# A nanobody against a folate pathway kinase, residue by residue

The starting design was a 116-residue nanobody that sat with all three of its binding loops (CDRs) against a patch of helices and loops on 2-amino-4-hydroxy-6-hydroxymethyldihydropteridine pyrophosphokinase from Gammaproteobacteria. The interfaces described here were generated by a model, and all effects on binding were predicted from them rather than measured.

Target sequence: MNHAWLGIGSNVDPERNVRYAIDALRTAFPVIELSPLYRSRAVGFEGADFINLVAGVQTAMTPLELRTWLRNLEDNQGRDRGSPKFSNRVIDVDILLYDDTIMNHPDLVLPRPEILRFAHVLRPLADLSPDLAYPGDGRTIAELREWIALDESGLRPIDPGFLAWD

Starting nanobody: QVQLVESGGGLVRTGGSLRLSCAASGSGVRIFLVKWYRQAPGLQREWIATIIDGEIINYASSVEGRFTGSRENEETVYLYLNNLEPEDTAVYYCEVLLRGEKEGYWGQGTQVTVSS

A model of the two together, with the target as the first chain:
Amino acid sequence: MNHAWLGIGSNVDPERNVRYAIDALRTAFPVIELSPLYRSRAVGFEGADFINLVAGVQTAMTPLELRTWLRNLEDNQGRDRGSPKFSNRVIDVDILLYDDTIMNHPDLVLPRPEILRFAHVLRPLADLSPDLAYPGDGRTIAELREWIALDESGLRPIDPGFLAWD
Amino acid sequence: QVQLVESGGGLVRTGGSLRLSCAASGSGVRIFLVKWYRQAPGLQREWIATIIDGEIINYASSVEGRFTGSRENEETVYLYLNNLEPEDTAVYYCEVLLRGEKEGYWGQGTQVTVSS
Repeated sequence: MNHAWLGIGSNVDPERNVRYAIDALRTAFPVIELSPLYRSRAVGFEGADFINLVAGVQTAMTPLELRTWLRNLEDNQGRDRGSPKFSNRVIDVDILLYDDTIMNHPDLVLPRPEILRFAHVLRPLADLSPDLAYPGDGRTIAELREWIALDESGLRPIDPGFLAWD
Repeated sequence: QVQLVESGGGLVRTGGSLRLSCAASGSGVRIFLVKWYRQAPGLQREWIATIIDGEIINYASSVEGRFTGSRENEETVYLYLNNLEPEDTAVYYCEVLLRGEKEGYWGQGTQVTVSS
């Protein structure tokens, strides 16, 4: 069994679509942990807010098998294949980390570069796994978050109650 | 022993440009993350930019849009200072995290002077 960290985001009916994705992940990965959830504000050209979180799962899939499985999950939720990265997203589920793997495959780069560049990725990852060592480095996620000091003022924690039966 | 050296400062006129260098020396060193700071005489050291892989990912509002970064190689990164103003006059320092090491390193600074 290997440990993967997944970045999850949606800005189209995000409570519903995040819930649907999380339900699918719980069914597929019995050992799963969720970070706090954040609403992030669009500044400028994205009109709709995102919901973002990180999930930690245990899996027997290889990194590339997991990527394929996640792509199928996104497709089943109606993600428009070939859409630009900065268009509206029904659901994104991306591999951020897979154990301590460093990978530069055309279809998958690990650690995912967005981890250290975007607060909506780094903050929930640091909430979930603050003591995790960053692959290829001796510092933890919490230490890197503190050092990089990305602007987190646009992130607002949200109540995860929508992930349970009402 | 790792030594970190800033260079590229000098005297330029208002509106001018400079390229600062932050270079780490030592066997097998690889720069991971860089912060740039500056300190004018009698003032506190001011953070101005954070860089990953040669790209500025965050910067102080006082330098927004005027500074950019690039990477020469594993040991050297650059900071390009454009449209300089007299208020940019300061000693510029880099703080570096190297891959595989916990400690950060500081250089000795390079002087930038912008004349009217």

Numbering runs sequentially along each chain, without an antibody scheme. In CDR1, Phe32 rested against the target's Leu116, Tyr134, Asp137 and Leu144. The nanobody's Leu33, Lys35, Glu95 and Leu97 gathered around target Trp147. In CDR2, Ile52 lay against target Leu116, while Glu55 and Ile57 met target Arg117. CDR3 made backbone hydrogen bonds to target Arg139, and its Lys102 formed a salt bridge with target Glu143.

## The CDR3 backbone and the CDR1 aromatic ring

The first design changed Glu101 to Ile in CDR3, and its predicted binding was stronger. Both residues hydrogen bonded to target Arg139 through their backbone, so the contacts did not explain the gain. This became the working design, the base for subsequent substitutions.

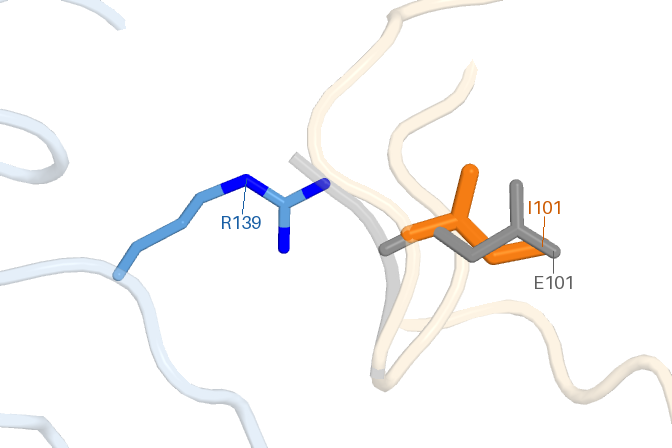
Glu101 to Ile beside target Arg139, with the old side chain in gray, the new one in orange and the target's residues in blue. Here and below, any dashes link polar atoms that lie close in one sampled model; a bond that most other predictions lack is treated as absent in the text.

Changing Phe32 to Asn in CDR1 was predicted to impair binding severely. The phenyl ring had lain against target Leu116, Tyr134, Asp137 and Leu144, and with asparagine the nanobody could no longer be placed reliably. A small polar amide was probably a poor replacement for a ring on this largely hydrophobic surface. Phe32 stayed.

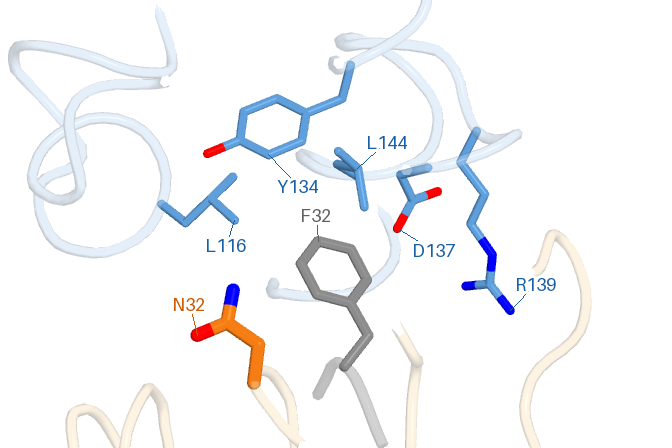
Phe32 to Asn, with target Leu116, Tyr134, Asp137, Arg139 and Leu144.

## Around the target's Arg117 and Asp137

A design combining Glu55 to Gln in CDR2 with Ile101 to Met in CDR3 ranked worse than the working design. The salt bridge from position 55 to target Arg117 became a hydrogen bond, while Met101 kept the backbone bond to target Arg139. Either the lost charge pairing or the more flexible methionine could have been responsible, and the pair was set aside.

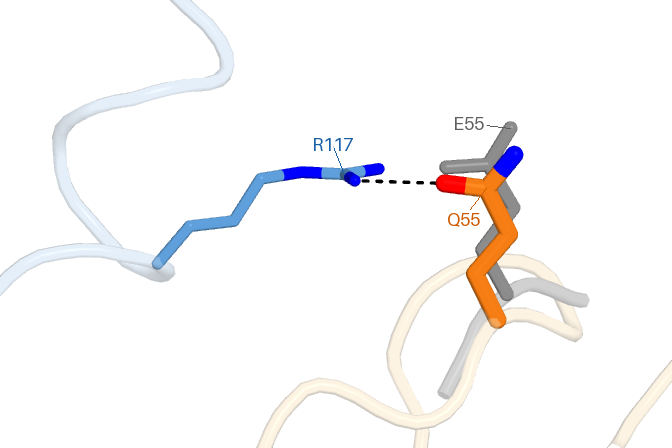
Glu55 to Gln beside target Arg117.

Replacing Arg99 with Thr in CDR3 left predicted binding about the same. Arginine had only grazed target Pro135, Gly136 and Asp137, and threonine was similarly loose against Gly136, Asp137 and Arg139. Elsewhere, the nanobody's Gly100 gained a backbone hydrogen bond to target Asp137, while its Phe32 lost contact with target Leu144. Those shifts may have offset each other, and the substitution was not kept.

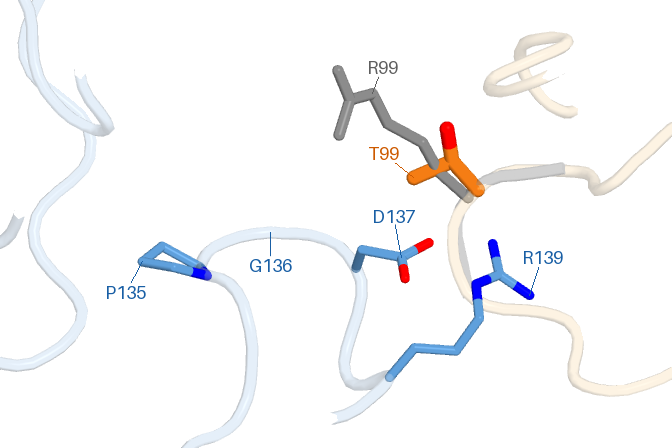
Arg99 to Thr, with target Pro135, Gly136, Asp137 and Arg139.

One residue along, Gly100 to Lys ranked roughly level with the working design. Glycine had made only faint contact with target Asp137, whereas lysine formed a backbone-to-backbone hydrogen bond with it. Such a bond does not use the lysine side chain, and it brought no clear net benefit, so Gly100 remained.

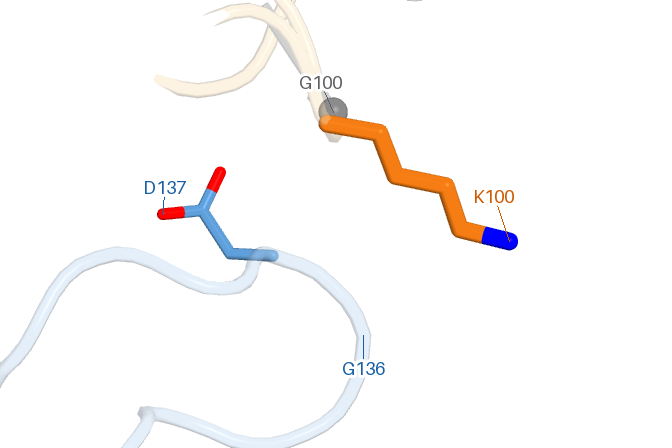
Gly100 to Lys beside target Gly136 and Asp137.

The next design changed Ile101 to Asp and Glu103 to Asp, both in CDR3, and underperformed in silico. Position 101 kept its backbone bond to target Arg139, and position 103 still only brushed that residue. Neither aspartate formed a salt bridge with the nearby arginine. An acid at 101 may have been unfavorable, as the earlier glutamate result suggested, but the two effects could not be separated. Both substitutions were dropped.

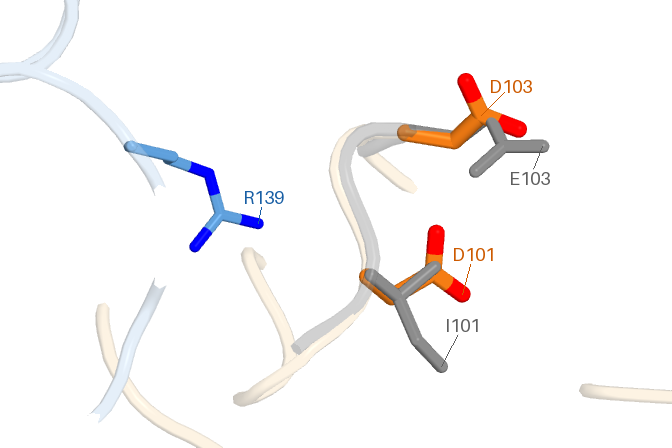
Ile101 to Asp and Glu103 to Asp, with target Arg139.

Pairing Glu55 to Gln with Arg99 to Trp was predicted to improve binding. Where arginine had skimmed the surface, Trp99 settled against target Tyr134, Gly136 and Asp137, and the neighboring Gly100 gained a backbone hydrogen bond to Asp137. Gln55 gave up the salt bridge and hardly reached target Arg117.

A broad indole ring suits a loop that offers a tyrosine and the exposed backbone of a glycine, making tryptophan a plausible source of the gain. Neither substitution was tested alone, however, so the credit belonged to the pair. Both joined Ile101 in the working design.

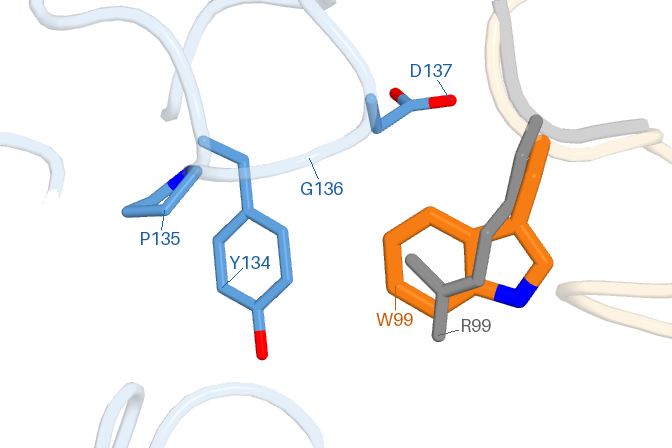
Arg99 to Trp, with target Tyr134, Pro135, Gly136 and Asp137.

## Side chains facing the target's Leu116 and Trp147

With Phe32 to Leu in CDR1 and Ile52 to Pro in CDR2, predicted binding was much weaker. Leu32 held on to target Leu116 but lost Tyr134, Asp137 and Leu144. Pro52 lay against target Leu116 and Arg117, and the nanobody's Leu33 and Ile56 picked up target Leu116 and Phe118, respectively, yet these additions did not compensate. Leucine may have been too small to replace the ring, proline may have strained CDR2, or both. Neither was retained.

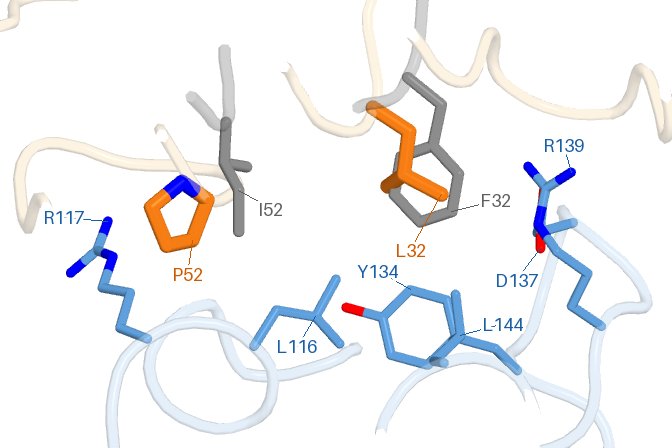
Phe32 to Leu and Ile52 to Pro, with target Leu116, Arg117, Tyr134, Asp137, Arg139 and Leu144.

The design changing Leu97 to Val in CDR3 ranked far worse. Leucine had spanned target Arg139 and Trp147, while valine yielded no dependable model of the complex. Valine is also hydrophobic, but it is shorter and branches closer to the backbone, so this position probably depended on reach and shape. Leu97 was kept.

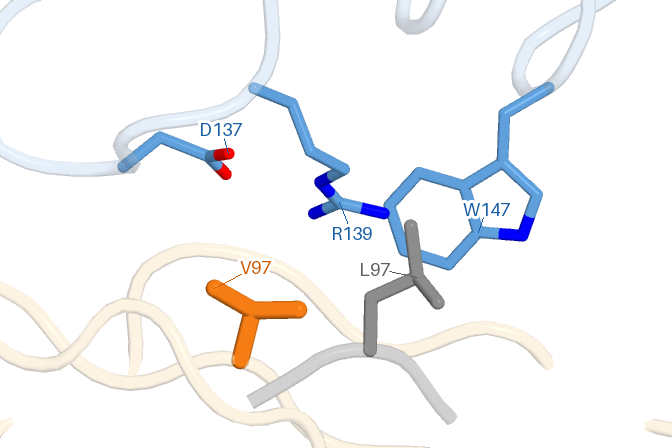
Leu97 to Val, with target Asp137, Arg139 and Trp147.

## The tip of CDR3

Changing Gly100 to Leu made predicted binding far weaker. The backbone hydrogen bond to target Asp137 disappeared, leaving only glancing contact with Gly136 and Asp137. Lysine had been tolerated here, so a strict need for glycine could not be assumed. The branched, nonpolar leucine may have fitted poorly, or the loop may have become less accommodating once Trp99 was present. The working design kept its glycine.

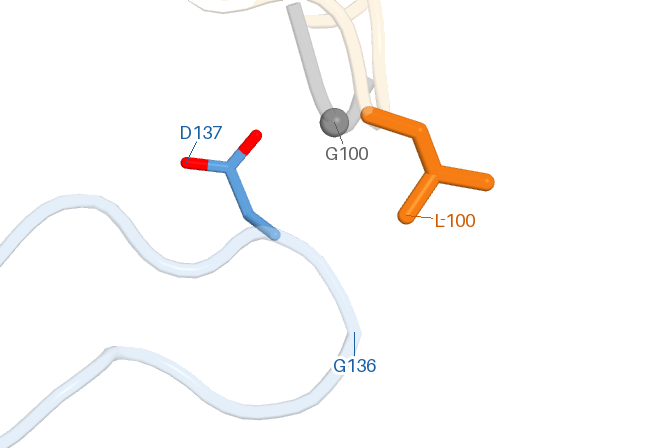
Gly100 to Leu beside target Gly136 and Asp137.

A design carrying Leu98 to Glu and Trp99 to Ser underperformed by a wide margin in silico. In the working design, Leu98 had only lightly touched target Asp137 and Arg139, while Trp99 covered target Tyr134, Gly136 and Asp137. The new design's placement was too uncertain to assign contacts. Losing the indole surface was a plausible cause, though the added charge at 98 could also have mattered. The pair was discarded.

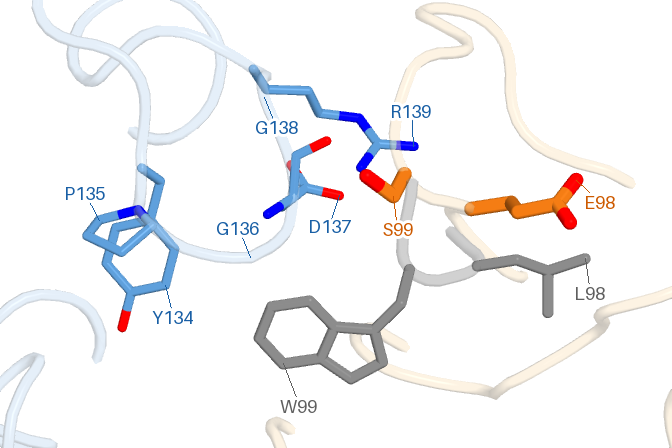
Trp99 to Ser and Leu98 to Glu, laid onto the earlier design's pose, with the target's residues from Tyr134 through Arg139.

## Along CDR2

Substituting Asn58 with Phe was predicted to impair binding. Asparagine had sat at the fringe of target Ala149, Leu150 and Asp151. Phenylalanine pressed against Leu150, and the nanobody's Ile56 gained contact with target Arg117. The added contacts did not account for the decline, and Asn58 stayed.

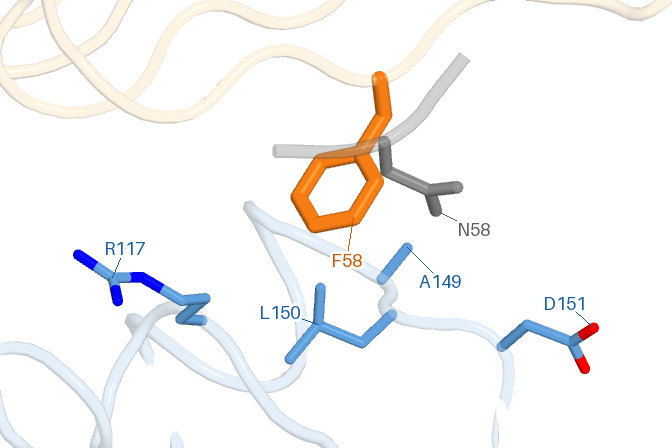
Asn58 to Phe, with target Arg117, Ala149, Leu150 and Asp151.

The design changing Ile52 to Val outperformed the working design in silico. Isoleucine had leaned on target Leu116, whereas valine, one carbon smaller, only just reached Leu116 and Arg117. Reduced contact was no explanation in itself, although a smaller side chain might have let the surrounding loop settle more comfortably. Val52 was carried forward.

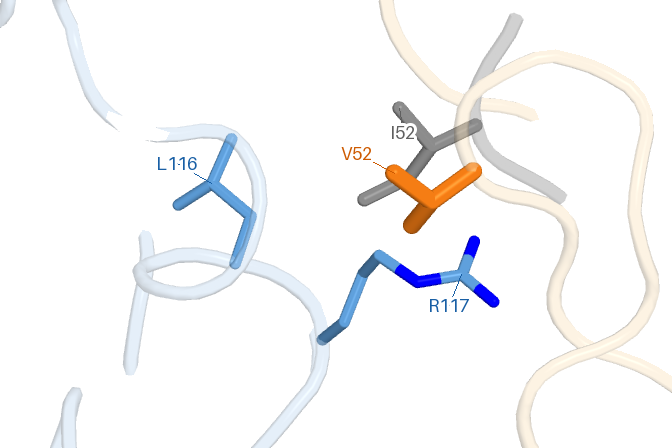
Ile52 to Val beside target Leu116 and Arg117.

## Around the target's Trp147

Predicted binding was weaker after changing Glu95 to Lys at the base of CDR3. Glutamate had rested against target Trp147, and lysine scarcely met it. Lysine can interact favorably with an aromatic ring, but here the charge reversal may have disturbed the group around Trp147, which already included the nanobody's Lys35. Glu95 was retained.

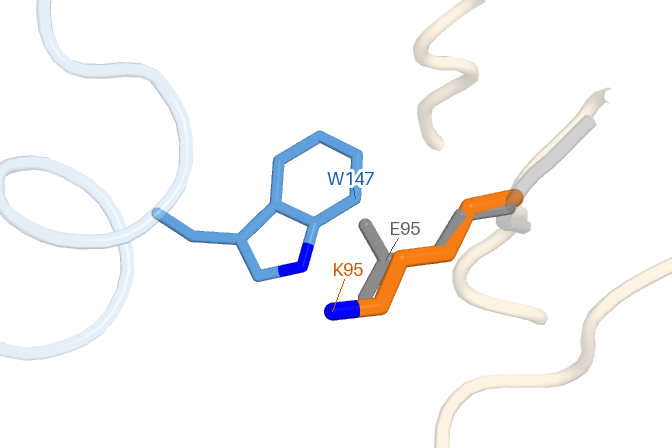
Glu95 to Lys beside target Trp147.

In CDR1, Val34 to His ranked far worse. Both residues made only marginal contact with target Trp147, so the interface offered no direct explanation. This position usually points into a nanobody's core, where a larger, polar histidine could have displaced the neighboring Leu33 and Lys35. The substitution was not adopted.

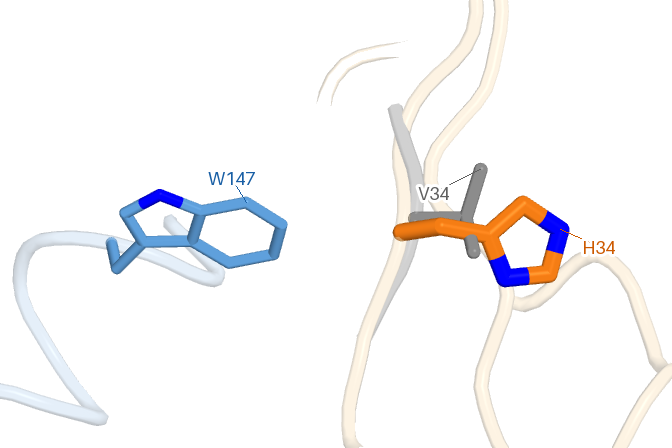
Val34 to His beside target Trp147.

## The whole interface

The best design overall carried Ile52 to Val, Glu55 to Gln, Arg99 to Trp and Glu101 to Ile. Its predicted binding was far stronger than that of the starting design, and its interface was modelled with confidence.

Final nanobody: QVQLVESGGGLVRTGGSLRLSCAASGSGVRIFLVKWYRQAPGLQREWIATIVDGQIINYASSVEGRFTGSRENEETVYLYLNNLEPEDTAVYYCEVLLWGIKEGYWGQGTQVTVSS

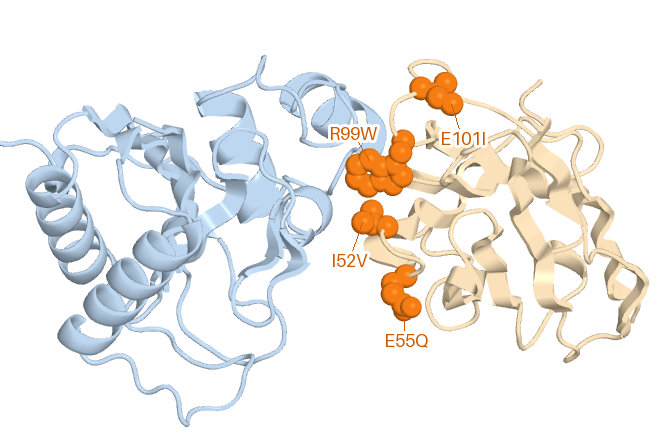
The whole final complex, with the target in pale blue, the nanobody in pale orange and the side chains that differ from the start as orange spheres.

For this target, the predictions favored closely fitting aromatic and hydrophobic side chains: a phenyl ring at nanobody position 32 against target Leu116, Tyr134, Asp137 and Leu144, and a leucine at 97 long enough to span target Arg139 and Trp147. The best design also surrounded Trp147 with its own Leu33, Lys35 and Glu95, and set its Ile57 against target Arg117 and Leu150.

At the CDR3 tip, the favored arrangement laid Trp99 across the target loop from Tyr134 to Asp137, with backbone hydrogen bonds from Gly100 to target Asp137 and from Leu98 and Ile101 to target Arg139. Isoleucine was preferred to glutamate at nanobody position 101, and valine to isoleucine at 52. The starting salt bridges were not among the final design's main contacts.

The predictions argued against a small polar residue at nanobody position 32, a shorter side chain at 97, leucine at 100, lysine at 95, histidine at 34 and phenylalanine at 58. Added contact alone was no guarantee of a better rank. The favored designs kept the packing around target Leu116 and Trp147 together with the CDR3 backbone bonds to the target loop.